# Side-chain swaps in an antibody Fv designed against YcgZ

The target is the two-component-system connector protein YcgZ from Erwiniaceae.

Target sequence: MRNNTAGNPEAVNSSVTRLIMTSTPTQQETLGEIVVEILSAGKTLNRKSLCMSLLARADRASSAEVEQHYQKLIGLLLR

Starting Fv, numbered sequentially along each chain: VH: EVQLVQSGAEVKKPGSSVKVSCKASGYTFTDYYMHWVRQAPGQGLEWIGYIRIRDGRTKYAQKFQGRVTLTSDKSTSTAYMELSSLRSEDTAVYYCARQESLEHGMDVWGQGTTVTVSS VL: DIQMTQSPSSLSASVGDRVTITCRASEHILFLLSWYQQKPGKVPKLLIYNADNLEEGVPSRFSGSGSGTDFTLTISSLQPEDVATYYCQHGALFSITFGQGTRLEIK

A model of the two together, with the target as the first chain:
């Protein structure tokens, strides 16, 4: 049974909560987290260090959806 | 001391199936991916697929999609590859190979299992 | 799928020579490229991962370089035990492809 809470007034509040608490983050959120991690660790920020961080996160991904999120971000590094 | 030990050679008829085992020892089995790669006589290496041991997630090369099934048994630290609808072109040595993470290569390989499909 | 094309398909060289084998990807793959050695009658052995990282226990005469689409495996001074077929391999989250191999022999 699909959750139909998205797309109606009650679902708007629930969708915001889901995005904050449970949903796949945006590409901007993930890249921002990775940049902060790399810089905070004193590492060089470049396409390689970004890719390595994305691969490590994909290793730990618990679902195909989360894995695909990281795959798409690696794809952006190819552009 | 890290080892991958594969089951013995198989001779099969076209249309049948084969199931090759790969028993791991000397490391934490569930921390790794297990890949399967084959090599036809006089030919190069061909990737078949992998299984992520901790949760059973699989990926298959498109060429093998629908004919291959990768499984594992955590209690025996053993991975399995089953290939169905065998053809003479499936005659090859089949290897298992572990990978710790997507950031690393396939660092330990099994000894290989020869599968011969007589036409 | 991404195709990996190795050059040359085979070569002969003398002990002490500098040997270079190339691998070209059909699409940009960043640095996500590994090199394997397979000696006659043996299983493949990982030499290099992520284009230029030498695997533990591999002699320092082996090195890798490149990114994007063009990658190189170099043996700085060829030894008799380096007779093998060498394979490049692209691998990422869900797709893995080997090159066709480069057979290396001693003259």
């Amino acid at each position: 049974m699909r959750n139909n809470t998205a797309g109606n007034p009650e679902a708007v509040n629930s969708s915001v909560t889901r995005l904050i608490m449970t949903s796949t983050p945006t590409q901007q959120e993930t890249l921002g987290e990775i940049v902060v991690e790399i810089l905070s660790a004193g590492k060089t920020l470049n396409r390689k260090s970004l890719c390595m961080s994305l691969l490590a996160r994909a290793d730990r991904a618990s679902s195909a959806e989360v894995e695909q999120h990281y795959q798409k971000l690696i794809g952006l590094l190819l552009r | 001391e890290v080892q991958l030990v594969q089951s013995g050679a198989e001779v099969k008829k076209p249309g049948s199936s084969v199931k090759v085992s790969c028993k791991a020892s000397g490391y934490t089995f569930t921390d790794y991916y297990m890949h399967w790669v084959r090599q036809a006589p006089g030919q190069g290496l061909e990737w078949i697929g992998y299984i992520r041991i901790r949760d059973g997630r699989t990926k298959y090369a498109q060429k093998f999609q629908g004919r291959v099934t990768l499984t594992s048994d955590k209690s025996t630290s053993t991975a399995y590859m089953e290939l169905s609808s065998l053809r003479s072109e499936d005659t090859a040595v089949y290897y298992c190979a572990r990978q710790e993470s997507l950031e690393h290569g396939m660092d330990v390989w099994g000894q290989g299992t020869t599968v011969t499909v007589s036409s | 799928d991404i195709q990996m094309t190795q050059s040359p398909s085979s070569l002969s060289a003398s002990v002490g020579d500098r040997v270079t084998i190339t691998c070209r990807a059909s699409e940009h793959i960043l640095f996500l490229l590994s090199w394997y050695q397979q000696k006659p009658g043996k299983v493949p052995k990982l030499l290099i991962y992520n284009a230029d990282n030498l695997e533990e226990g591999v002699p320092s005469r082996f090195s890798g370089s490149g990114s994007g689409t063009d990658f190189t495996l170099t043996i700085s001074s060829l030894q008799p035990e380096d007779v093998a077929t060498y394979y490049c391999q692209h691998g990422a989250l869900f797709s893995i492809t080997f090159g066709q191999g480069t057979r290396l022999e001693i003259k």

All structures and binding changes described here are computed, not measured.

## Heavy-chain Arg57Leu, light-chain Phe94Tyr

Bearing these swaps, the Fv is predicted to bind with about unchanged strength. Heavy-chain Arg57, in CDR-H2, forms a salt bridge with target Glu67 and a hydrogen bond to the target's Ser62 backbone, whereas leucine merely rests against target Ala64. Light-chain Tyr94 largely loses contact with target Gln71. New hydrogen bonds elsewhere, to target Ala58 and Gln71, may compensate. The starting design remains the parent sequence.

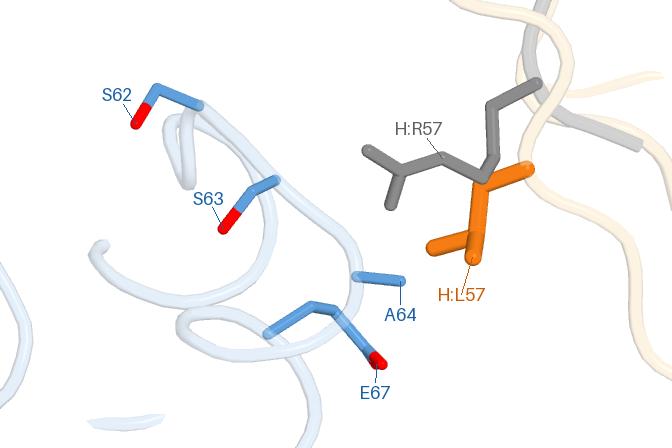
Heavy-chain Arg57Leu, with the old side chain gray, the new one orange, and target Ser62, Ser63, Ala64 and Glu67 blue. In every panel, a dashed line is a polar contact in that particular model; the text goes by what most predictions agree on, which may be fewer bonds.

## Heavy-chain Glu103Asp, light-chain Leu93Glu

In this mutant, predicted recognition is poorer. The shorter acid in CDR-H3 loses target Met52 and Ala56 yet stays near the like charge of target Asp59. In CDR-L3, glutamate gives up leucine's contacts with target Ala58 and Ile74. Both swaps shed nonpolar packing, a plausible cost.

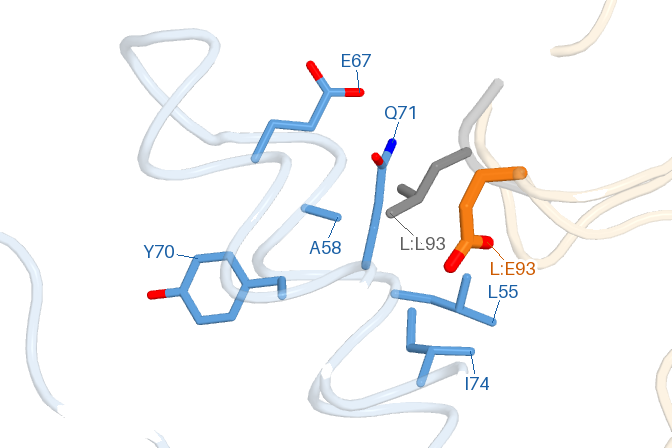
Light-chain Leu93Glu with target Ala58, Gln71 and Ile74.

## Light-chain Leu30Arg/Leu93Tyr

This pair is classed as strongly affinity-reducing in the prediction. In the parent sequence, light-chain Leu30 of CDR-L1 lies against target Cys51, Leu77 and Leu78, a nonpolar patch probably ill suited to a charge. Neither new side chain can be placed reliably, however, so the cause is uncertain.

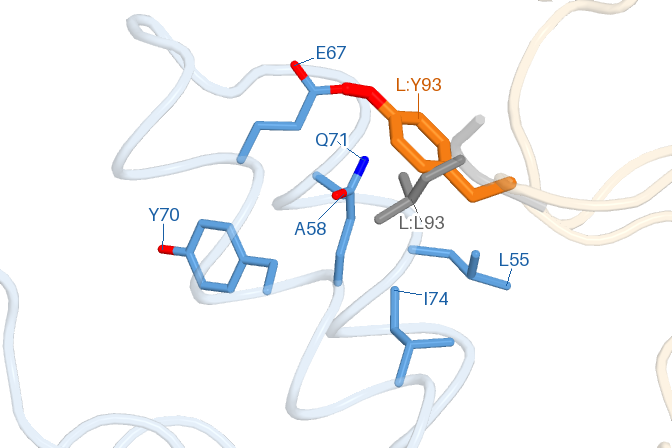
Light-chain Leu93Tyr with target Ala58, Gln71 and Ile74.

## Heavy-chain Arg52Lys/Leu102Arg

The Fv bearing these swaps is expected to stick better than the parent sequence. Heavy-chain Arg102, in CDR-H3, preserves leucine's packing against target Leu55, Ala58 and Asp59 and adds salt bridges to target Asp59 and Glu67. Heavy-chain Lys52 keeps a hydrogen bond to the target backbone at Asp59 but loses the one at Ala61. Charge pairing may explain the gain, although neither swap is tested alone. This mutant becomes the parent sequence.

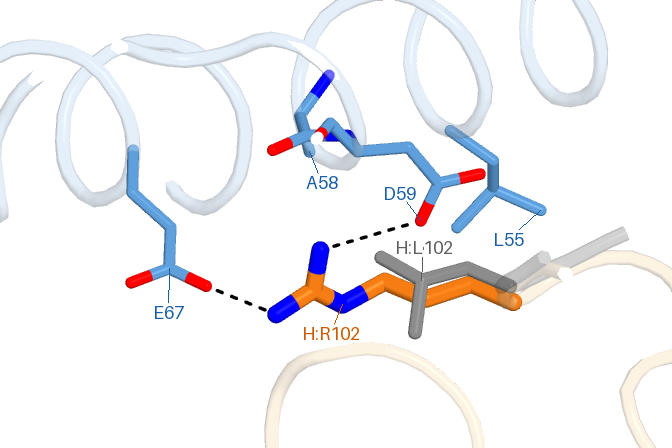
Heavy-chain Leu102Arg with target Leu55, Ala58, Asp59 and Glu67.

## Heavy-chain Arg57Ser/Glu103Trp

With these swaps, the Fv is predicted to bind less strongly. Serine makes no lasting contact, forfeiting arginine's salt bridge to target Glu67. Tryptophan removes an acid near target Asp59, but it covers only target Met52 and Leu55, as glutamate already does, and loses a hydrogen bond to the target's Ala56 backbone.

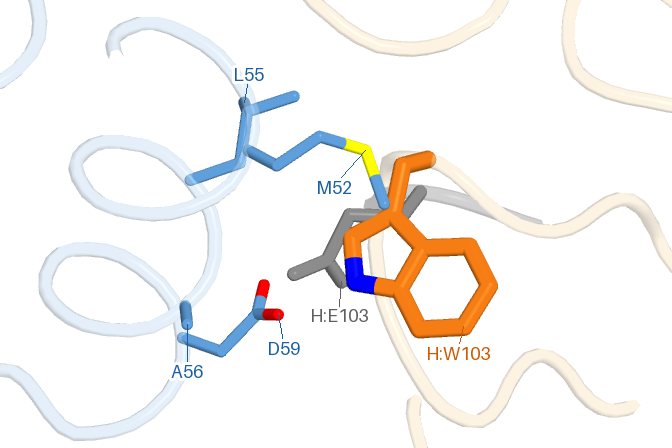
Heavy-chain Glu103Trp with target Met52, Leu55, Ala56 and Asp59.

## Heavy-chain Arg102Gly/Glu103Ala

Modelled recognition is essentially intact in this mutant. Glycine loses arginine's salt bridges and packing, but its backbone still hydrogen-bonds to target Asp59. Alanine keeps contact with target Met52 and removes the repulsion with target Asp59, perhaps offsetting those losses. The salt bridges thus appear dispensable in this setting. The parent sequence is retained.

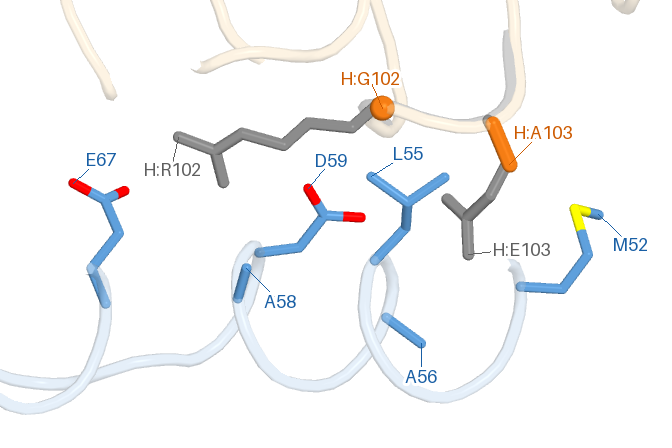
Heavy-chain Arg102Gly/Glu103Ala with target Met52, Leu55, Asp59 and Glu67.

## Heavy-chain Arg102Ile/Glu103Phe

The computed effect of this pair is affinity-reducing. Both new side chains lie against the target helix around Leu55, but isoleucine loses the backbone hydrogen bond to target Asp59 along with the salt bridges. Glycine preserves that bond, which may explain the difference. Light-chain Phe31 and Leu32 also lose their hold on target Cys51.

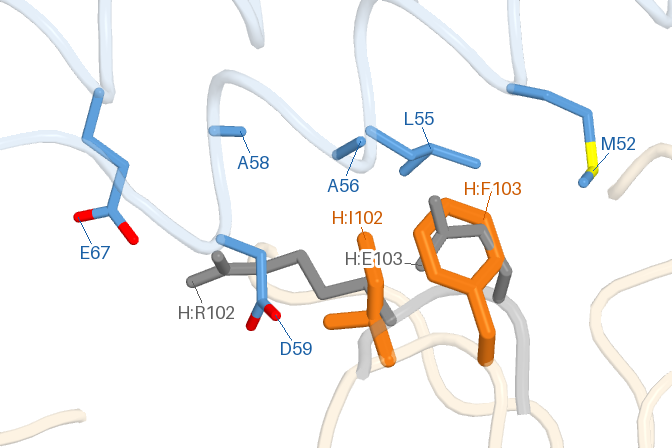
Heavy-chain Arg102Ile/Glu103Phe with target Met52, Leu55, Ala56 and Asp59.

## Heavy-chain Arg57Leu/Ser101Lys

This mutant is predicted to hold the target better than the parent sequence. Leucine trades arginine's polar bonds for packing along target Ser62, Ser63, Ala64 and Glu67, while lysine, like serine before it, only grazes target Asp59. Heavy-chain Asp55 now meets target Ser62, and heavy-chain Glu103 no longer sits near target Asp59. Arg57Leu also belongs to the earlier neutral pair, so any benefit from it seems to depend on context. Both swaps are carried forward.

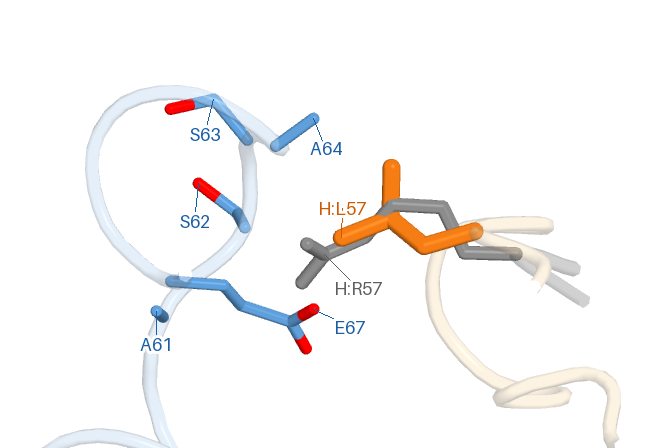
Heavy-chain Arg57Leu with target Ser62, Ser63, Ala64 and Glu67.

## Heavy-chain Asp55Arg, light-chain Phe94Gln

Carrying these swaps, the modelled Fv binds less strongly. Arginine touches target Ser62 just as aspartate does, but glutamine fails to reproduce the phenyl ring's packing against target Glu67 and Gln71. Heavy-chain Arg102 also loses its salt bridges, so the cost may be partly indirect.

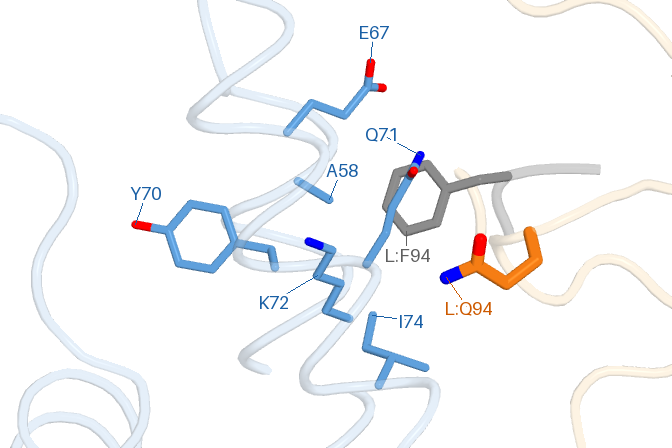
Light-chain Phe94Gln with target Glu67, Tyr70 and Gln71.

## Light-chain Leu30Ile/Phe31Gly

Predicted recognition is far poorer in this mutant. Isoleucine preserves contact with target Cys51 and Leu78, whereas glycine leaves nothing where the ring spanned target Lys48, Cys51 and Met52. Neighboring light-chain Leu32 also loses target Cys51. Removal of the ring is the likelier cause, though it is not isolated.

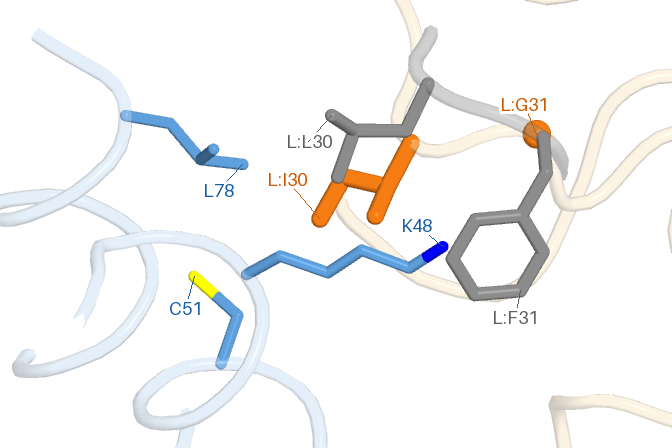
Light-chain Leu30Ile/Phe31Gly with target Lys48, Cys51 and Leu78, the old binder superimposed on the new pose.

## Heavy-chain Arg54Leu, light-chain Phe94His

The prediction classes this mutant as affinity-reducing. Leucine cannot replace arginine's hydrogen bond from CDR-H2 to the target's Asp59 backbone. Histidine, like glutamine at the same position, only brushes target Gln71, suggesting that more polar side chains sit less snugly here than phenylalanine.

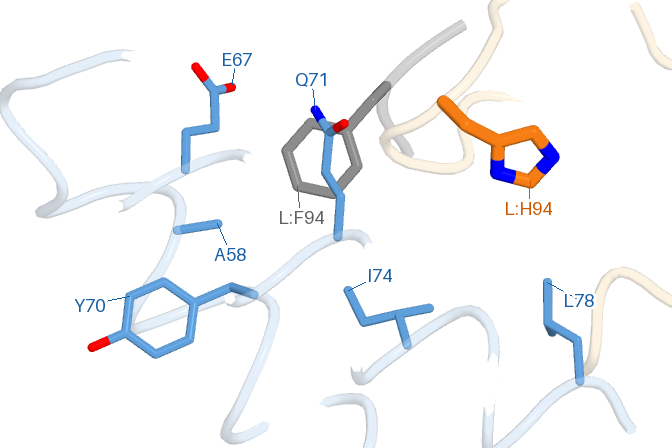
Light-chain Phe94His with target Glu67, Tyr70 and Gln71.

## Heavy-chain Tyr33Arg/Tyr50Arg

The Fv bearing these arginines is expected to stick far worse than the parent sequence. Heavy-chain Arg33, in CDR-H1, replaces tyrosine's hydrogen bond to target Asp59 with a salt bridge, while heavy-chain position 50 remains at the fringe of target Glu67. These contacts do not explain the loss. Crowding of positive charge near heavy-chain Lys52 and Arg102 is one possibility.

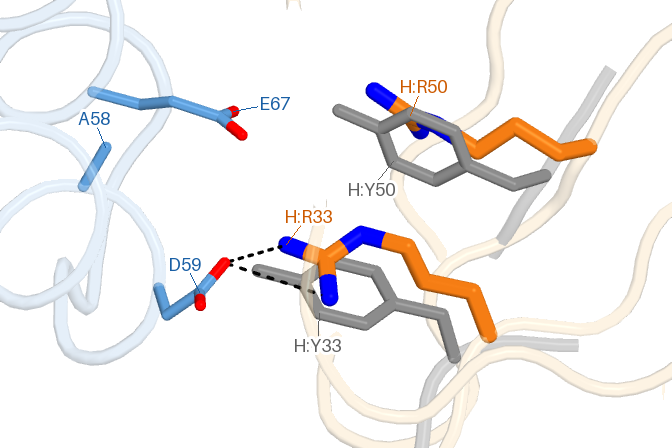
Heavy-chain Tyr33Arg/Tyr50Arg with target Ala58, Asp59 and Glu67.

## Heavy-chain Lys52Ile/Glu103Leu

With this pair, predicted binding is much weaker. In the current parent sequence, heavy-chain Lys52 donates hydrogen bonds to the target backbone at Ala58, Asp59 and Ala61 and pairs with target Glu67. An ammonium group suits such carbonyls at the end of a helix, and isoleucine loses all these contacts. That probably outweighs leucine's added contact with target Leu55.

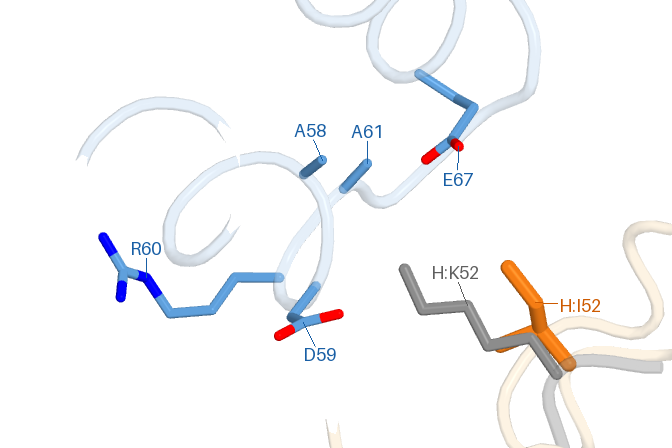
Heavy-chain Lys52Ile with target Ala58, Asp59, Ala61 and Glu67.

## Light-chain Asn50Ile/Ala92Tyr

In this mutant, computed recognition is about the same. Isoleucine in CDR-L2 loses a marginal contact with target Met52, while tyrosine in CDR-L3 reaches target Ile74 and Leu78, beyond alanine's range. The extra packing brings no evident net gain, and neither swap is kept.

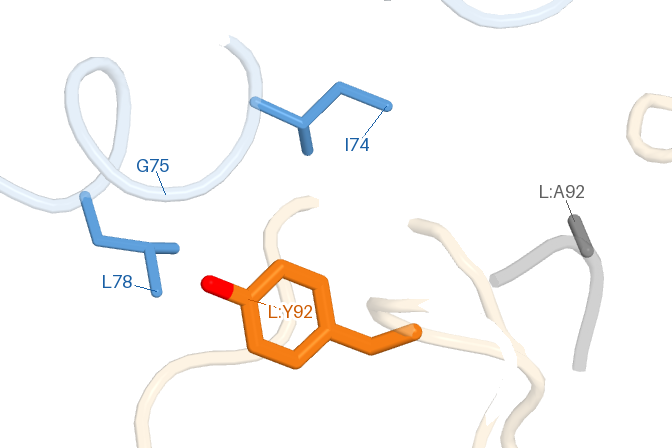
Light-chain Ala92Tyr with target Ile74, Gly75 and Leu78, the old binder superimposed on the new pose.

## Heavy-chain Leu57Tyr, light-chain Ala92Lys

This combination is predicted to be strongly affinity-reducing. Tyrosine retains target Ala64 and Glu67 but loses the target loop residues Ser62 and Ser63, and heavy-chain Asp55 ends up near the like-charged target Glu67. Lysine finds no stable partner where alanine skimmed target Leu55. A poorer loop fit and unfavorable charges may both contribute.

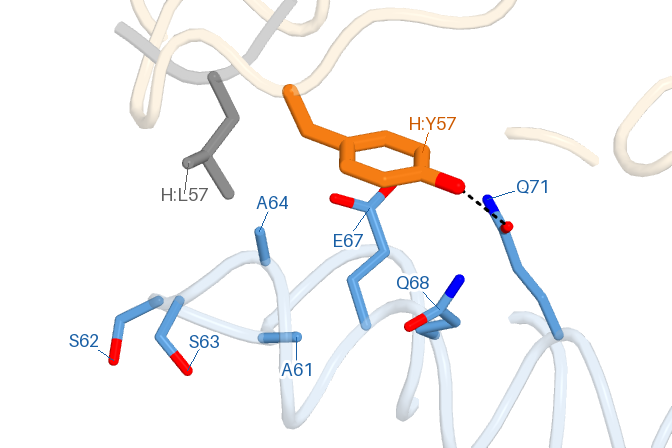
Heavy-chain Leu57Tyr with target Ser62, Ser63, Ala64 and Glu67.

## Heavy-chain Lys52Arg/Glu103Lys

This mutant is expected to hold the target far less well than the parent sequence. Arginine keeps the hydrogen bonds to the target backbone but loses the salt bridge to target Glu67, and heavy-chain Lys103 leaves target Met52. Packing against target Leu55, Ser62 and Ser63 also thins. A new salt bridge from heavy-chain Arg54 to target Asp59 apparently cannot compensate.

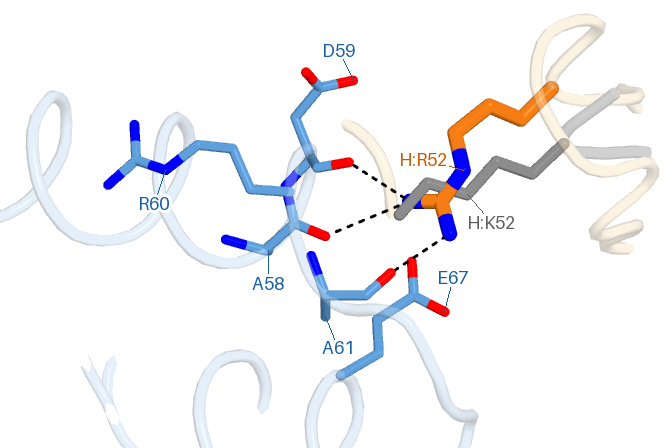
Heavy-chain Lys52Arg with target Ala58, Asp59, Ala61 and Glu67.

## Heavy-chain Glu103Ile, light-chain Leu32Trp

Bearing these swaps, the Fv is predicted to bind much less strongly. Isoleucine adds contact with target Leu55, and tryptophan extends from target Cys51 to target Leu55, Ile74 and Leu78. These gains do not account for the result. Light-chain Phe31 loses target Cys51, hinting that the bulky indole disturbs its neighbor.

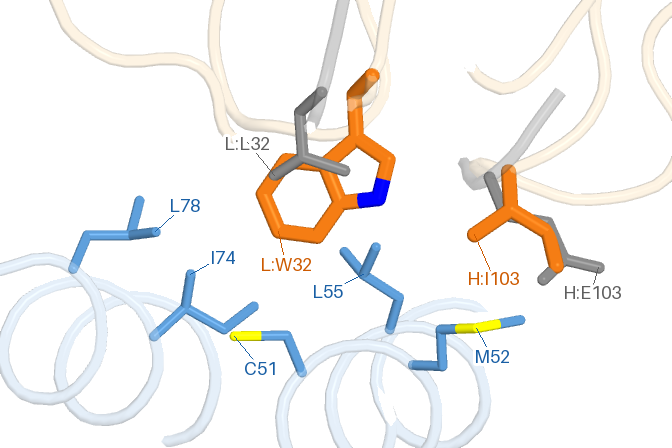
Light-chain Leu32Trp and heavy-chain Glu103Ile with target Cys51, Met52, Leu55, Ile74 and Leu78.

## Heavy-chain Glu103Leu, light-chain Gly91Ser

Predicted recognition is better in this mutant. Leucine covers target Met52 and Leu55, where glutamate reaches only the methionine, plausibly a better match for this nonpolar surface. Light-chain position 91 makes no lasting contact before or after, though serine could influence the shape of CDR-L3. The result also points to Lys52Ile as the liability in the earlier pairing with Glu103Leu. Both new swaps are kept.

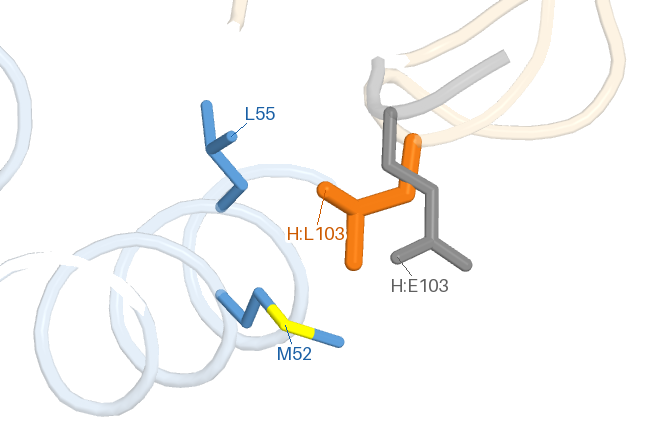
Heavy-chain Glu103Leu with target Met52 and Leu55.

## Heavy-chain Arg52Lys/Arg57Leu/Ser101Lys/Leu102Arg/Glu103Leu, light-chain Gly91Ser

Together, these swaps give the best design of the series, with a confidently modelled interface and far better predicted binding than the starting Fv.

Final sequence: VH: EVQLVQSGAEVKKPGSSVKVSCKASGYTFTDYYMHWVRQAPGQGLEWIGYIKIRDGLTKYAQKFQGRVTLTSDKSTSTAYMELSSLRSEDTAVYYCARQEKRLHGMDVWGQGTTVTVSS VL: DIQMTQSPSSLSASVGDRVTITCRASEHILFLLSWYQQKPGKVPKLLIYNADNLEEGVPSRFSGSGSGTDFTLTISSLQPEDVATYYCQHSALFSITFGQGTRLEIK

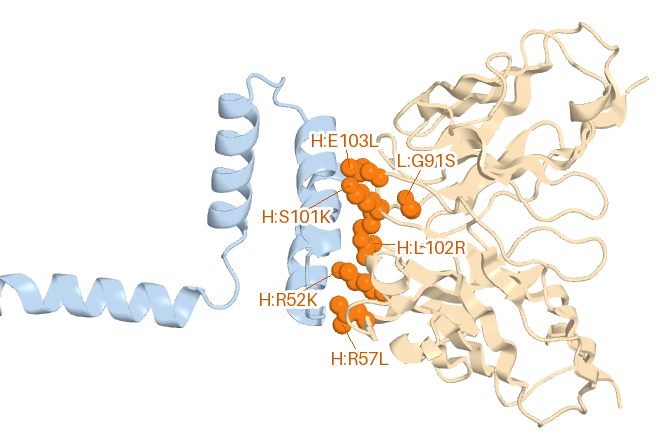
The final complex, with the target pale blue, the binder pale orange, and side chains that differ from the start as orange spheres.

## What YcgZ asks of a binder

Around target Asp59 and Glu67, the predictions favor precisely placed polar groups from the heavy chain: Tyr33 as a hydrogen-bond partner, Lys52 at the helix end, and a backbone hydrogen bond from position 102. Arginine there adds salt bridges, although glycine is tolerated beside heavy-chain Ala103.

Elsewhere they favor mostly nonpolar packing. Heavy-chain Leu57 follows the target loop, and heavy-chain Leu103 covers target Met52 and Leu55. Light-chain Leu30, Phe31 and Leu32 surround target Cys51, while light-chain Leu93 and Phe94 line the target helix from Glu67 to Leu78.

Because every swap is tested in a pair, the cautions are inferences. In the light chain, the predictions disfavor removing the Phe31 ring, enlarging Leu32, charging positions 30, 92 or 93, and replacing Phe94 with glutamine or histidine. In the heavy chain, they disfavor a nonpolar residue at 52, arginines at 33 and 50, and aromatic residues or lysine at 103. An extra salt bridge or a broader contact does not by itself improve predicted binding.